The target was the SCP2 domain-containing protein from Mycobacterium.

Target sequence: MTQTYPFLSEQWFGAVKDLLADGEPELPEPLRGLVVNVNVTDVGVQTTYRGCWFEPGFSDDAEAALTTTSQLAYDVMIEKNLALGVRAIATGKAKLKGDKTKMMKLRAVRPTAAQEAFEQCVREVTRL

Starting nanobody, numbered sequentially along the chain: EVQLVESGGGLVQAGGSLRLSCVASGIISDDDMMAWYRQPPGNERDWVATIWEDSTFYADSVKGRFTVSRDNAKNTLYLQMNSLEPEDTATYYCWDLLRDIWGQGTLVTVSS

The two are predicted to dock like this:
């Protein structure tokens, strides 16, 4: 049984880091080197998304910034419900700044098998 | 610079229909996220509908009555409004989200 950790907790970031230590997944070219700062307002968490994983804190190198809630971030980025993500941006429930066109086009990028496997591992260690 | 111009607003009786148009001065494509918002008198702008690529999204209050579409050959976004109610009275705005460009608005008044 895989132990789970609260989404965006210190323990959860630690679990994600441990998964990365087994090897970074090979990502499709548009995701390589991606840096997006994510401000999760309801829980007061700042994090950096790097195409397939999260790190605590913001990066000075981010090319985009997302402001969202923990439930939206979970549904879209962990459970991969991309339609909810598009609706959130479209209705203003989430805010995207920076290179908006590039960010919205990432939705059409096919994930690699390695990316899907990694994302599934993250999902298995994540709880609300 | 791209500009958006709405038209098709007017006075209509409850239960009636109107079709709004939003003409872009530049090329629009499926990659553009285009939306309709409305501002009822004395209120804030409310989201109505969005179209992006093959996907459409609707506010619950208009679902089943309104249809957003576009004709890329004419650089035009449409809002078909059926079964209009007095609560639909508002100035309707077209928005290109990715370019962050708004039109000037077109007034729709629905009388009982």
């Amino acid at each position: 049984m895989t132990q789970t950790y609260p989404f965006l907790s210190e323990q959860w970031f630690g679990a994600v880091k441990d998964l990365l230590a087994d090897g970074e997944p090979e990502l499709p070219e548009p995701l390589r080197g991606l840096v997006v700062n994510v401000n999760v307002t309801d829980v007061g968490v700042q994090t950096t998304y790097r195409g397939c994983w999260f790190e605590p804190g913001f990066s000075d190198d981010a090319e985009a910034a997302l402001t969202t809630t923990s439930q939206l971030a979970y549904d879209v980025m962990i459970e991969k419900n991309l339609a909810l993500g598009v609706r959130a941006i479209a209705t203003g429930k989430a805010k995207l700044k920076g290179d908006k066109t590039k960010m919205m086009k990432l939705r059409a990028v096919r994930p690699t098998a390695a990316q899907e496997a990694f994302e599934q591992c993250v999902r298995e260690v994540t709880r609300l | 610079e791209v500009q958006l111009v709405e038209s098709g607003g007017g006075l209509v009786q409850a239960g009636g229909s109107l079709r709004l148009s939003c003409v872009a001065s530049g090329i629009i494509s499926d990659d553009d996220m285009m939306a309709w918002y409305r501002q009822p008198p004395g209120n804030e702008r409310d989201w109505v509908a969005t179209i992006w690529e093959d996907s459409t999204f609707y506010a619950d209050s208009v679902k089943g009555r309104f249809t957003v579409s576009r004709d890329n050959a004419k650089n035009t976004l449409y809002l078909q409004m059926n079964s209009l109610e007095p609560e639909d009275t508002a100035t309707y705005y077209c928005w290109d989200l990715l370019r962050d460009i708004w039109g000037q608005g077109t007034l729709v008044t629905v009388s009982s």

No binding was measured, and every structure and effect described here was predicted by computation.

Step 1 made the replacement L97N in CDR3, and predicted binding was reduced. The binder's Leu97 had rested against Ile89 in a target helix, whereas the Asn97 variant could not be placed reliably on the target. Exchanging a hydrophobic side chain for an amide may have removed support that this version of the interface needed.

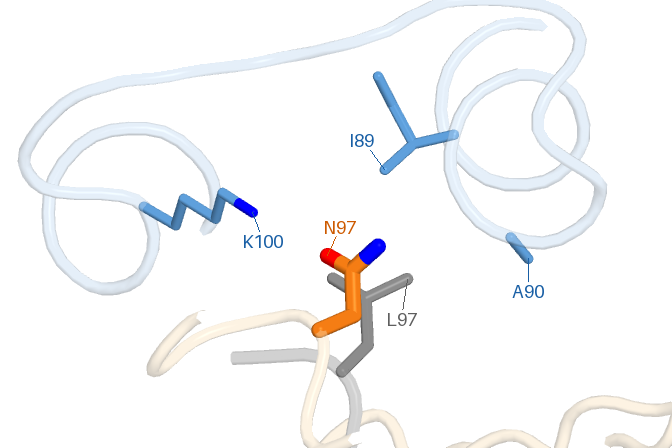
L97N is shown near target Ile89, Ala90 and Lys100, with the old side chain gray, the new one orange and target residues blue. Only one of the repeated predictions is pictured each time, with dashes for its possible hydrogen bonds; the description keeps to bonds found in a majority of the models.

Step 2, M33F in CDR1, was predicted to destabilize the complex relative to the starting design. The binder's Met33 had lain against target Ala90, and with phenylalanine the binding mode became uncertain. A rigid ring may fit beside this helix less readily than flexible methionine.

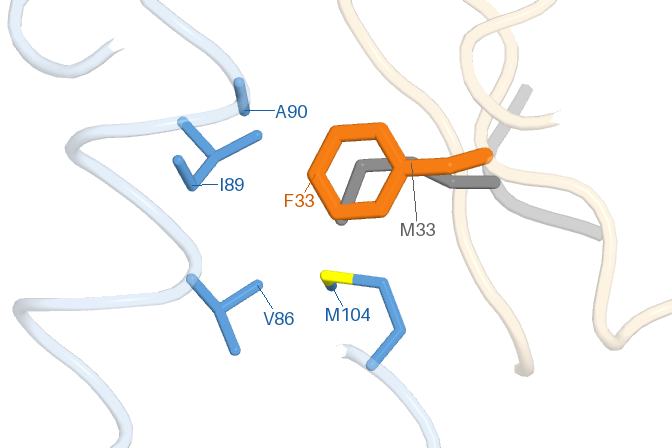
M33F is shown with target Val86, Ile89, Ala90 and Met104.

In step 3, E53S/L98T came out behind the starting design in the prediction. Glu53 in CDR2 had formed a salt bridge with target Arg107, and Leu98 in CDR3 had leaned on target Lys100. The variant, which had no dependable placement, gave up a charge and some hydrophobic surface together, so either loss could have mattered.

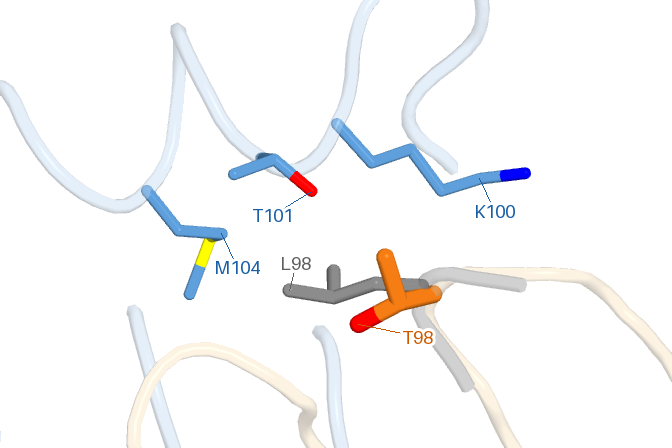
L98T is shown with target Lys100, Thr101 and Met104.

Step 4 introduced D31Q/W52E, which reduced predicted binding. Asp31 in CDR1 had paired with target Lys105, while Trp52 in CDR2 had covered target Val86, Met104 and Arg107. The new complex was poorly defined. A carboxylate would be an unfavorable partner for valine and methionine, although its effect could not be separated from the loss of the aspartate.

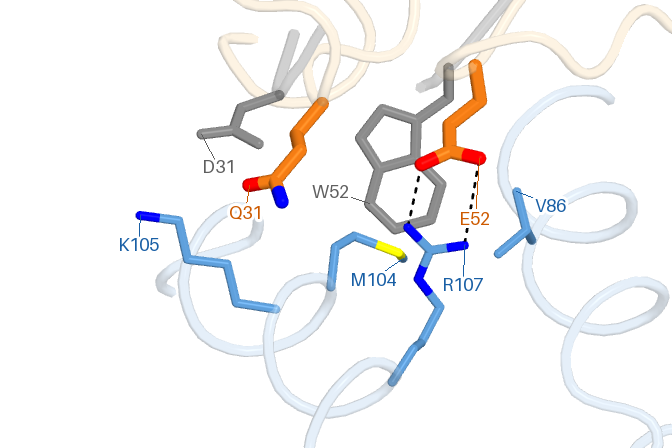
W52E and D31Q are shown with target Val86, Met104, Lys105 and Arg107.

With F57P in CDR2, step 5 fell behind in the prediction. The binder's Phe57 had lain over target Val86 and Arg87, and no reliable arrangement was found for the proline variant. Proline offers far less surface and constrains the backbone, either of which could explain the result.

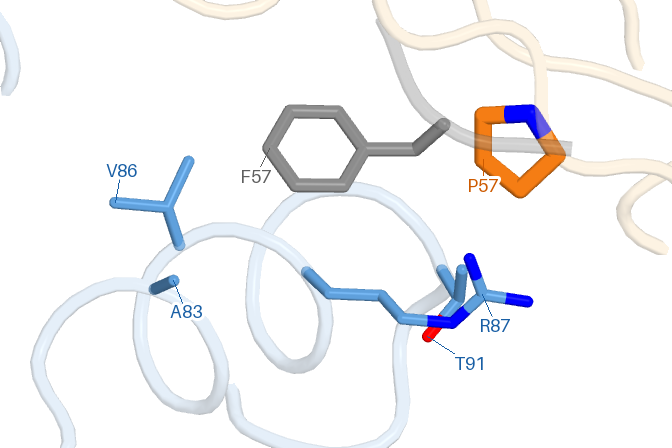
F57P is shown with target Ala83, Val86, Arg87 and Thr91.

Step 6 combined L97W/L98I, and predicted binding was improved. Where Leu97 had met only target Ile89, Trp97 also reached target Leu96, Lys100 and Met104 and made a backbone hydrogen bond to Lys100. Ile98 only grazed target Lys100 and Thr101, and the salt bridges of the binder's Asp31 and Glu53 were lost. The broader CDR3 contact plausibly outweighed those losses, though neither replacement was tested alone. Both were carried forward as the running best.

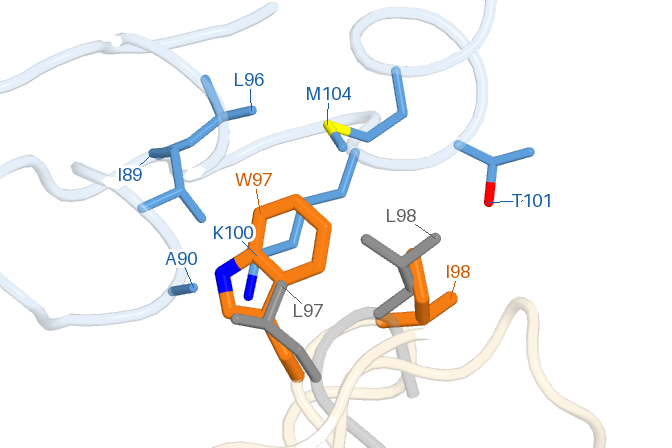
L97W and L98I are shown with target Ile89, Ala90, Leu96, Lys100, Thr101 and Met104.

F57W, in step 7, was predicted to stabilize the complex further. In the running best, the binder's Phe57 had touched target Arg87, Ala90 and Thr91. Trp57 kept these contacts and extended to target Val86, suggesting that the larger ring covered the helix face more completely. The replacement was retained.

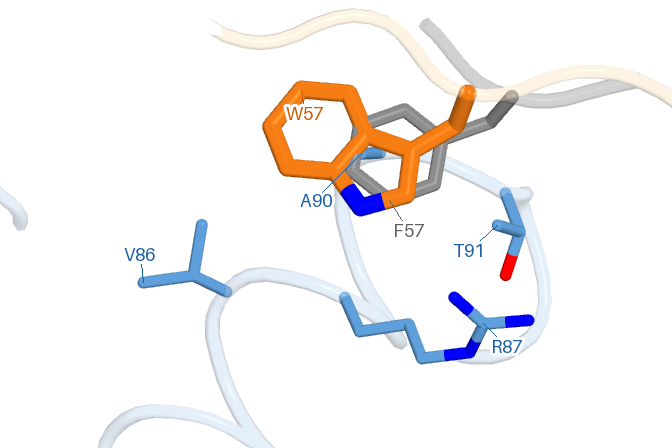
F57W is shown with target Val86, Arg87, Ala90 and Thr91.

Step 8 tested W52Y, which came out ahead in the prediction. Like the tryptophan before it, the binder's Tyr52 sat against target Val86 and Met104, but it met target Arg107 through a hydrogen bond. The salt bridge between the binder's Glu53 and that arginine also returned. Tyrosine appeared to suit a nonpolar patch with a charged edge, and it joined the running best.

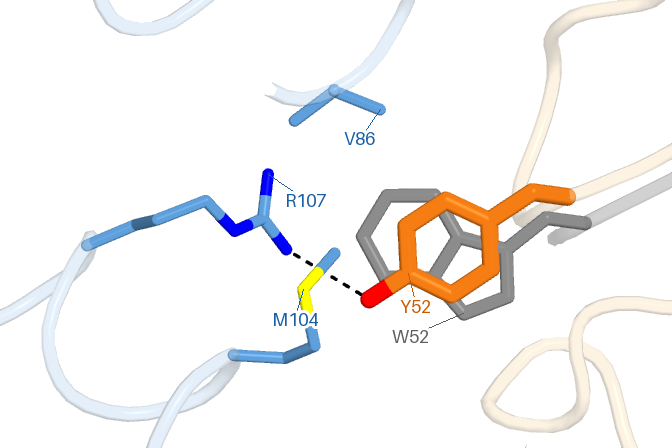
W52Y is shown with target Val86, Met104 and Arg107.

In step 9, Y52N/W97S greatly reduced predicted binding. The binder lost the ring that had covered target Val86 and Met104, along with the ring that had spanned target Ile89, Leu96, Lys100 and Met104. Its position on the target became uncertain. Removing so much surface at once was a likely cause, but the share of each replacement was unknown.

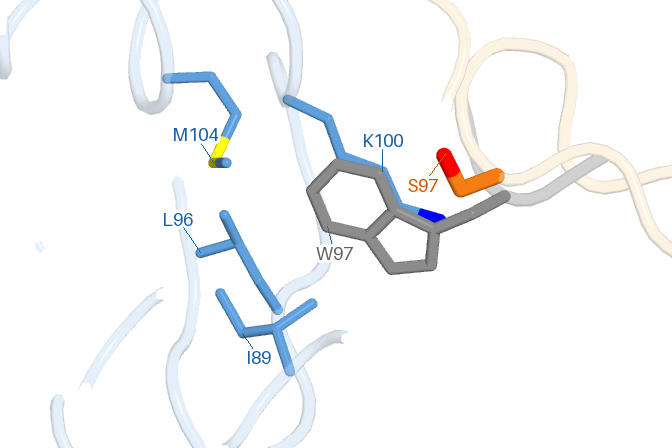
W97S is shown with target Ile89, Leu96, Lys100 and Met104, the variant being laid onto the earlier design's pose.

Step 10, T50G/I98L, came out far behind the running best in the prediction. Thr50 in CDR2 had touched target Ala90 and hydrogen-bonded to its backbone, whereas Gly50 made no lasting contact. The binder's Ile98 had by then settled against target Lys100, and Leu98 merely brushed Lys100 and Thr101. Loss of the threonine's grip was the more obvious change, although both may have contributed.

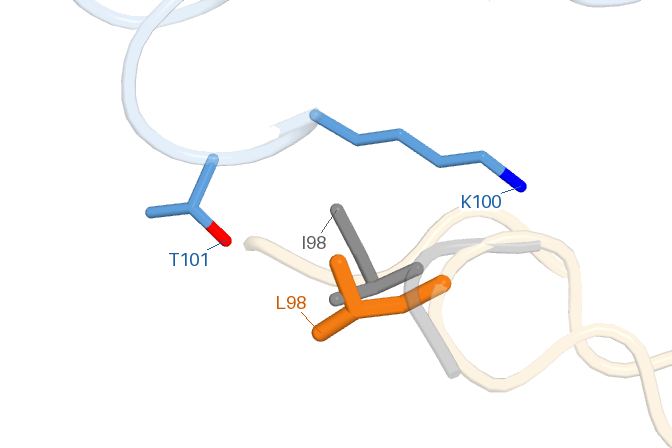
I98L is shown with target Lys100 and Thr101.

Step 11 introduced M33R/W97A and was predicted to destabilize the complex strongly. The binder's Met33 had been in contact with target Ile89 and Ala90, next to the patch covered by its Trp97. The variant could not be positioned with confidence. Arginine brought a positive charge to a nonpolar spot on an otherwise basic surface, and alanine removed most of the CDR3 side chain, so both were plausible liabilities.

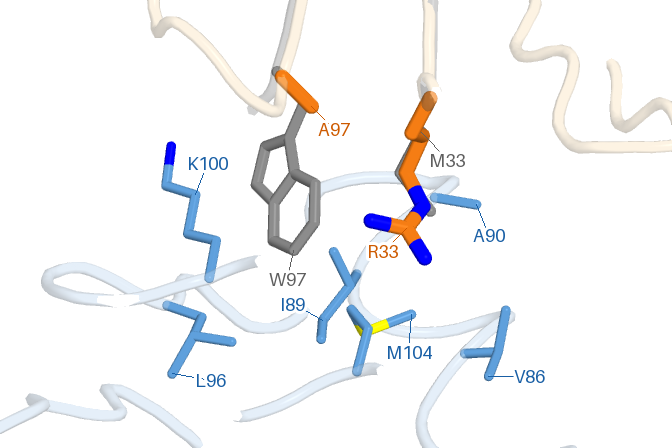
M33R and W97A are shown with target Val86, Ile89, Ala90, Leu96, Lys100 and Met104, the variant being laid onto the earlier design's pose.

Y52F, in step 12, left predicted binding essentially unchanged. The binder's Phe52 still covered target Val86 and Met104 and now lay against Arg107 without a hydrogen bond. A close approach of like charges, between binder Lys63 and target Arg87, also disappeared. The hydroxyl therefore seemed dispensable, and the advantage over tryptophan may have owed more to ring size. Tyr52 stayed in the running best.

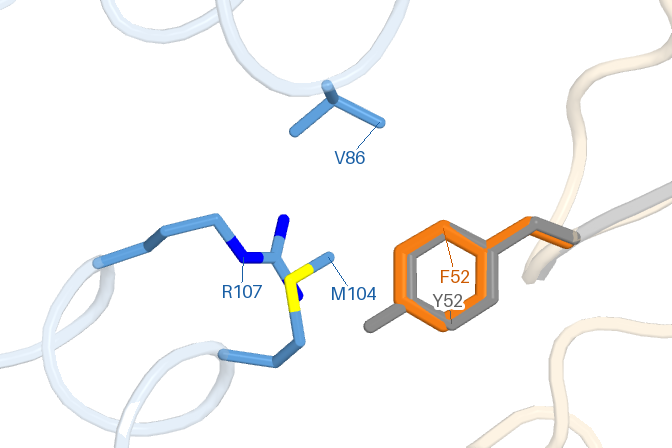
Y52F is shown with target Val86, Met104 and Arg107.

Step 13 combined S29T/W97N, and predicted binding was improved. Neither serine nor threonine at position 29 in CDR1 made persistent contact with the target. The binder's Asn97 gave up the tryptophan's hydrophobic contacts, kept the backbone hydrogen bond to target Lys100 and added a further hydrogen bond to that residue. The close approach of binder Lys63 to target Arg87 was relieved here too.

Asparagine at this position had been unfavorable in step 1, so its value apparently depended on the rest of the binder. The intervening replacements may have steadied the complex enough for a polar contact to pay off, but an indirect contribution from Thr29 could not be excluded. Both replacements were carried forward.

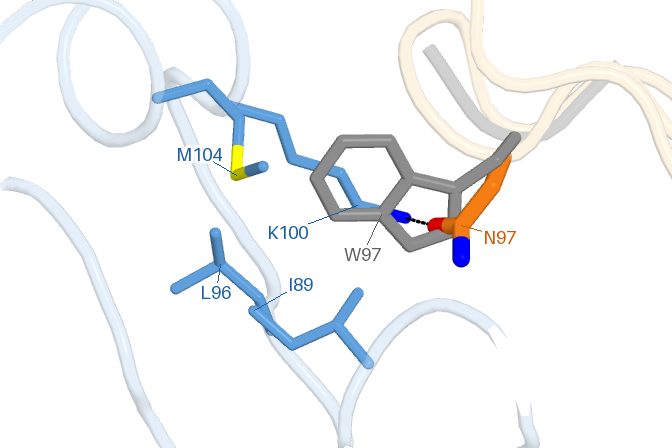
W97N is shown with target Ile89, Leu96, Lys100 and Met104.

In step 14, N97T/I98N came out behind in the prediction. The binder's Thr97 kept only the backbone hydrogen bond to target Lys100. Its Asn98 stayed against that lysine, as Ile98 had, and gained a hydrogen bond to target Thr101. The new bond evidently did not make up for the lost amide at position 97, the reduced hydrophobicity at position 98, or both.

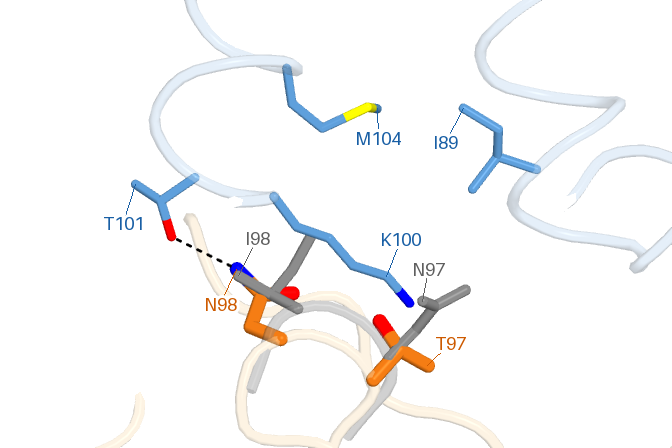
I98N and N97T are shown with target Ile89, Lys100, Thr101 and Met104.

Predicted binding was sharply reduced by Y52W/N97V in step 15. The binder's Trp52 touched target Val86, Met104 and Arg107 but lacked the tyrosine's hydrogen bond, and Val97 retained only the backbone bond to target Lys100. The first replacement reversed the gain of step 8, so it probably contributed, but the contacts alone did not explain so large a decline.

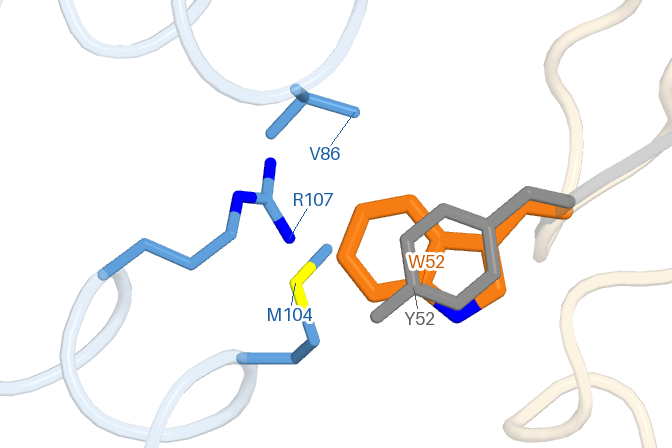
Y52W is shown with target Val86, Met104 and Arg107.

Step 16, T50G/N97D, was predicted to destabilize the complex severely. The binder's Thr50 had held target Ala90 and its Asn97 had bonded to target Lys100, but the variant had no well-defined binding mode. Aspartate might have been expected to pair with the lysine, yet any such benefit failed to rescue a design that again carried Gly50.

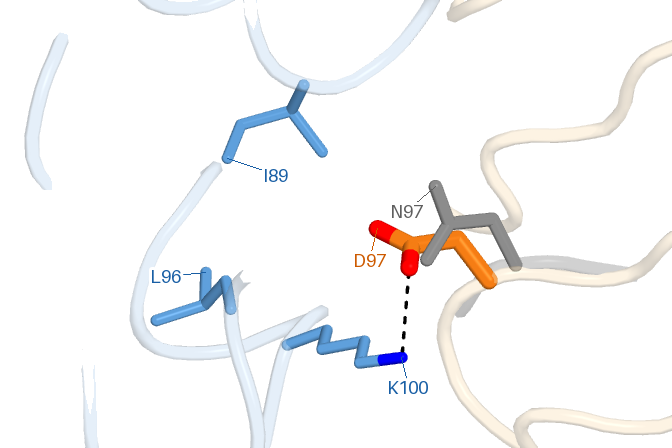
N97D is shown with target Ile89, Leu96 and Lys100.

With T50L/N97L, step 17 fell far behind in the prediction. Leucine side chains could reproduce neither the hydrogen bond from the binder's Thr50 to the target's Ala90 backbone nor the extra bond from its Asn97 to target Lys100. The placement was unreliable. Leu97 had been tolerated in the starting design, which cast some suspicion on the bulkier residue at position 50 without isolating it.

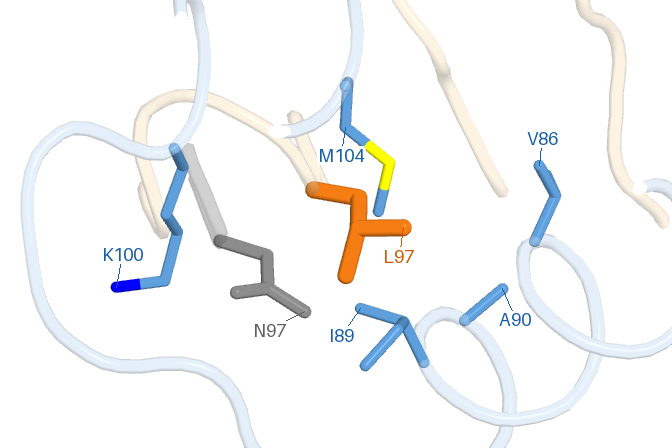
N97L is shown with target Val86, Ile89, Ala90, Lys100 and Met104.

Step 18 made E53K/W57Q in CDR2, and predicted binding was greatly reduced. Lysine put a positive charge where the binder's Glu53 had paired with target Arg107, and glutamine removed the ring that had covered target Val86, Arg87, Ala90 and Thr91. No trustworthy complex emerged. Charge repulsion and lost surface were both reasonable explanations.

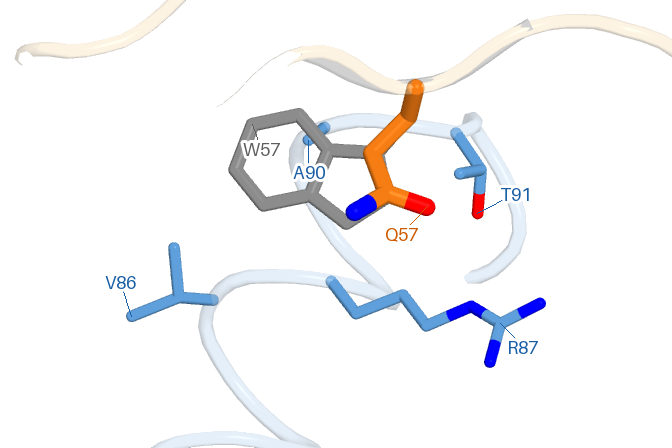
W57Q is shown with target Val86, Arg87, Ala90 and Thr91, the variant being laid onto the earlier design's pose.

In step 19, T50D/N97V came out well behind the running best in the prediction, by a large margin. Aspartate replaced the threonine that had bonded to the target's Ala90 backbone, and valine removed the amide that had engaged target Lys100. The binder's location was again uncertain. A carboxylate would be a poor partner for a backbone carbonyl, but Val97 had also accompanied a large loss in step 15.

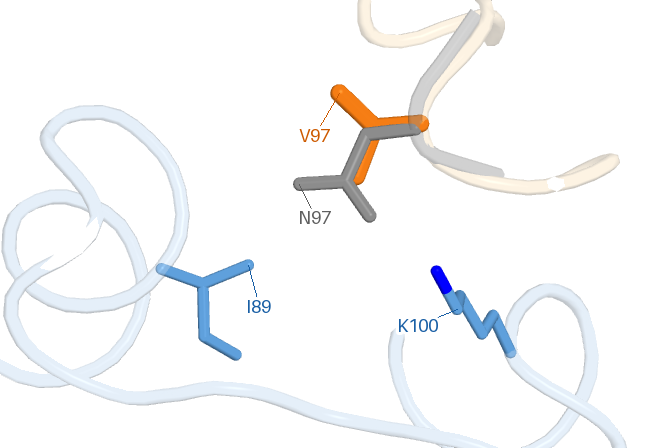
N97V is shown with target Ile89 and Lys100, the variant being laid onto the earlier design's pose.

The best design overall was that of step 13, which differed from the start by S29T/W52Y/F57W/L97N/L98I. It came out far ahead of the starting nanobody in the prediction, and its interface was modelled with confidence.

Final sequence: EVQLVESGGGLVQAGGSLRLSCVASGIITDDDMMAWYRQPPGNERDWVATIYEDSTWYADSVKGRFTVSRDNAKNTLYLQMNSLEPEDTATYYCWDNIRDIWGQGTLVTVSS

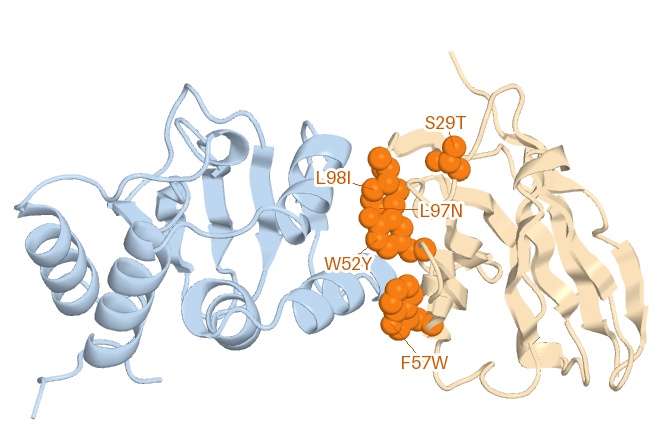
The whole final complex is shown with the target pale blue, the binder pale orange and the side chains that differ from the start as orange spheres.

The predictions favored a binder that gripped the target helix running from Val86 to Thr91 and reached across to Lys100, Met104 and Arg107. Around target Ala90, they favored flexible, nonpolar Met33 and small, hydrogen-bonding Thr50, with framework Trp47 also bonding to the Ala90 backbone and resting on Thr91. Binder position 57 did best with a broad tryptophan ring. Position 52 preferred tyrosine or phenylalanine over target Val86 and Met104, with Glu53 alongside to pair with Arg107. At target Lys100, the favored combination was Asn97 for hydrogen bonding and Ile98 for nonpolar contact, although asparagine was favorable only in the already improved binder.

The predictions disfavored phenylalanine at binder position 33 and proline at position 57. They also argued against replacing Thr50, removing the ring at position 52, or introducing positive charge at position 33 or 53, with the caution that these changes were only examined alongside another replacement.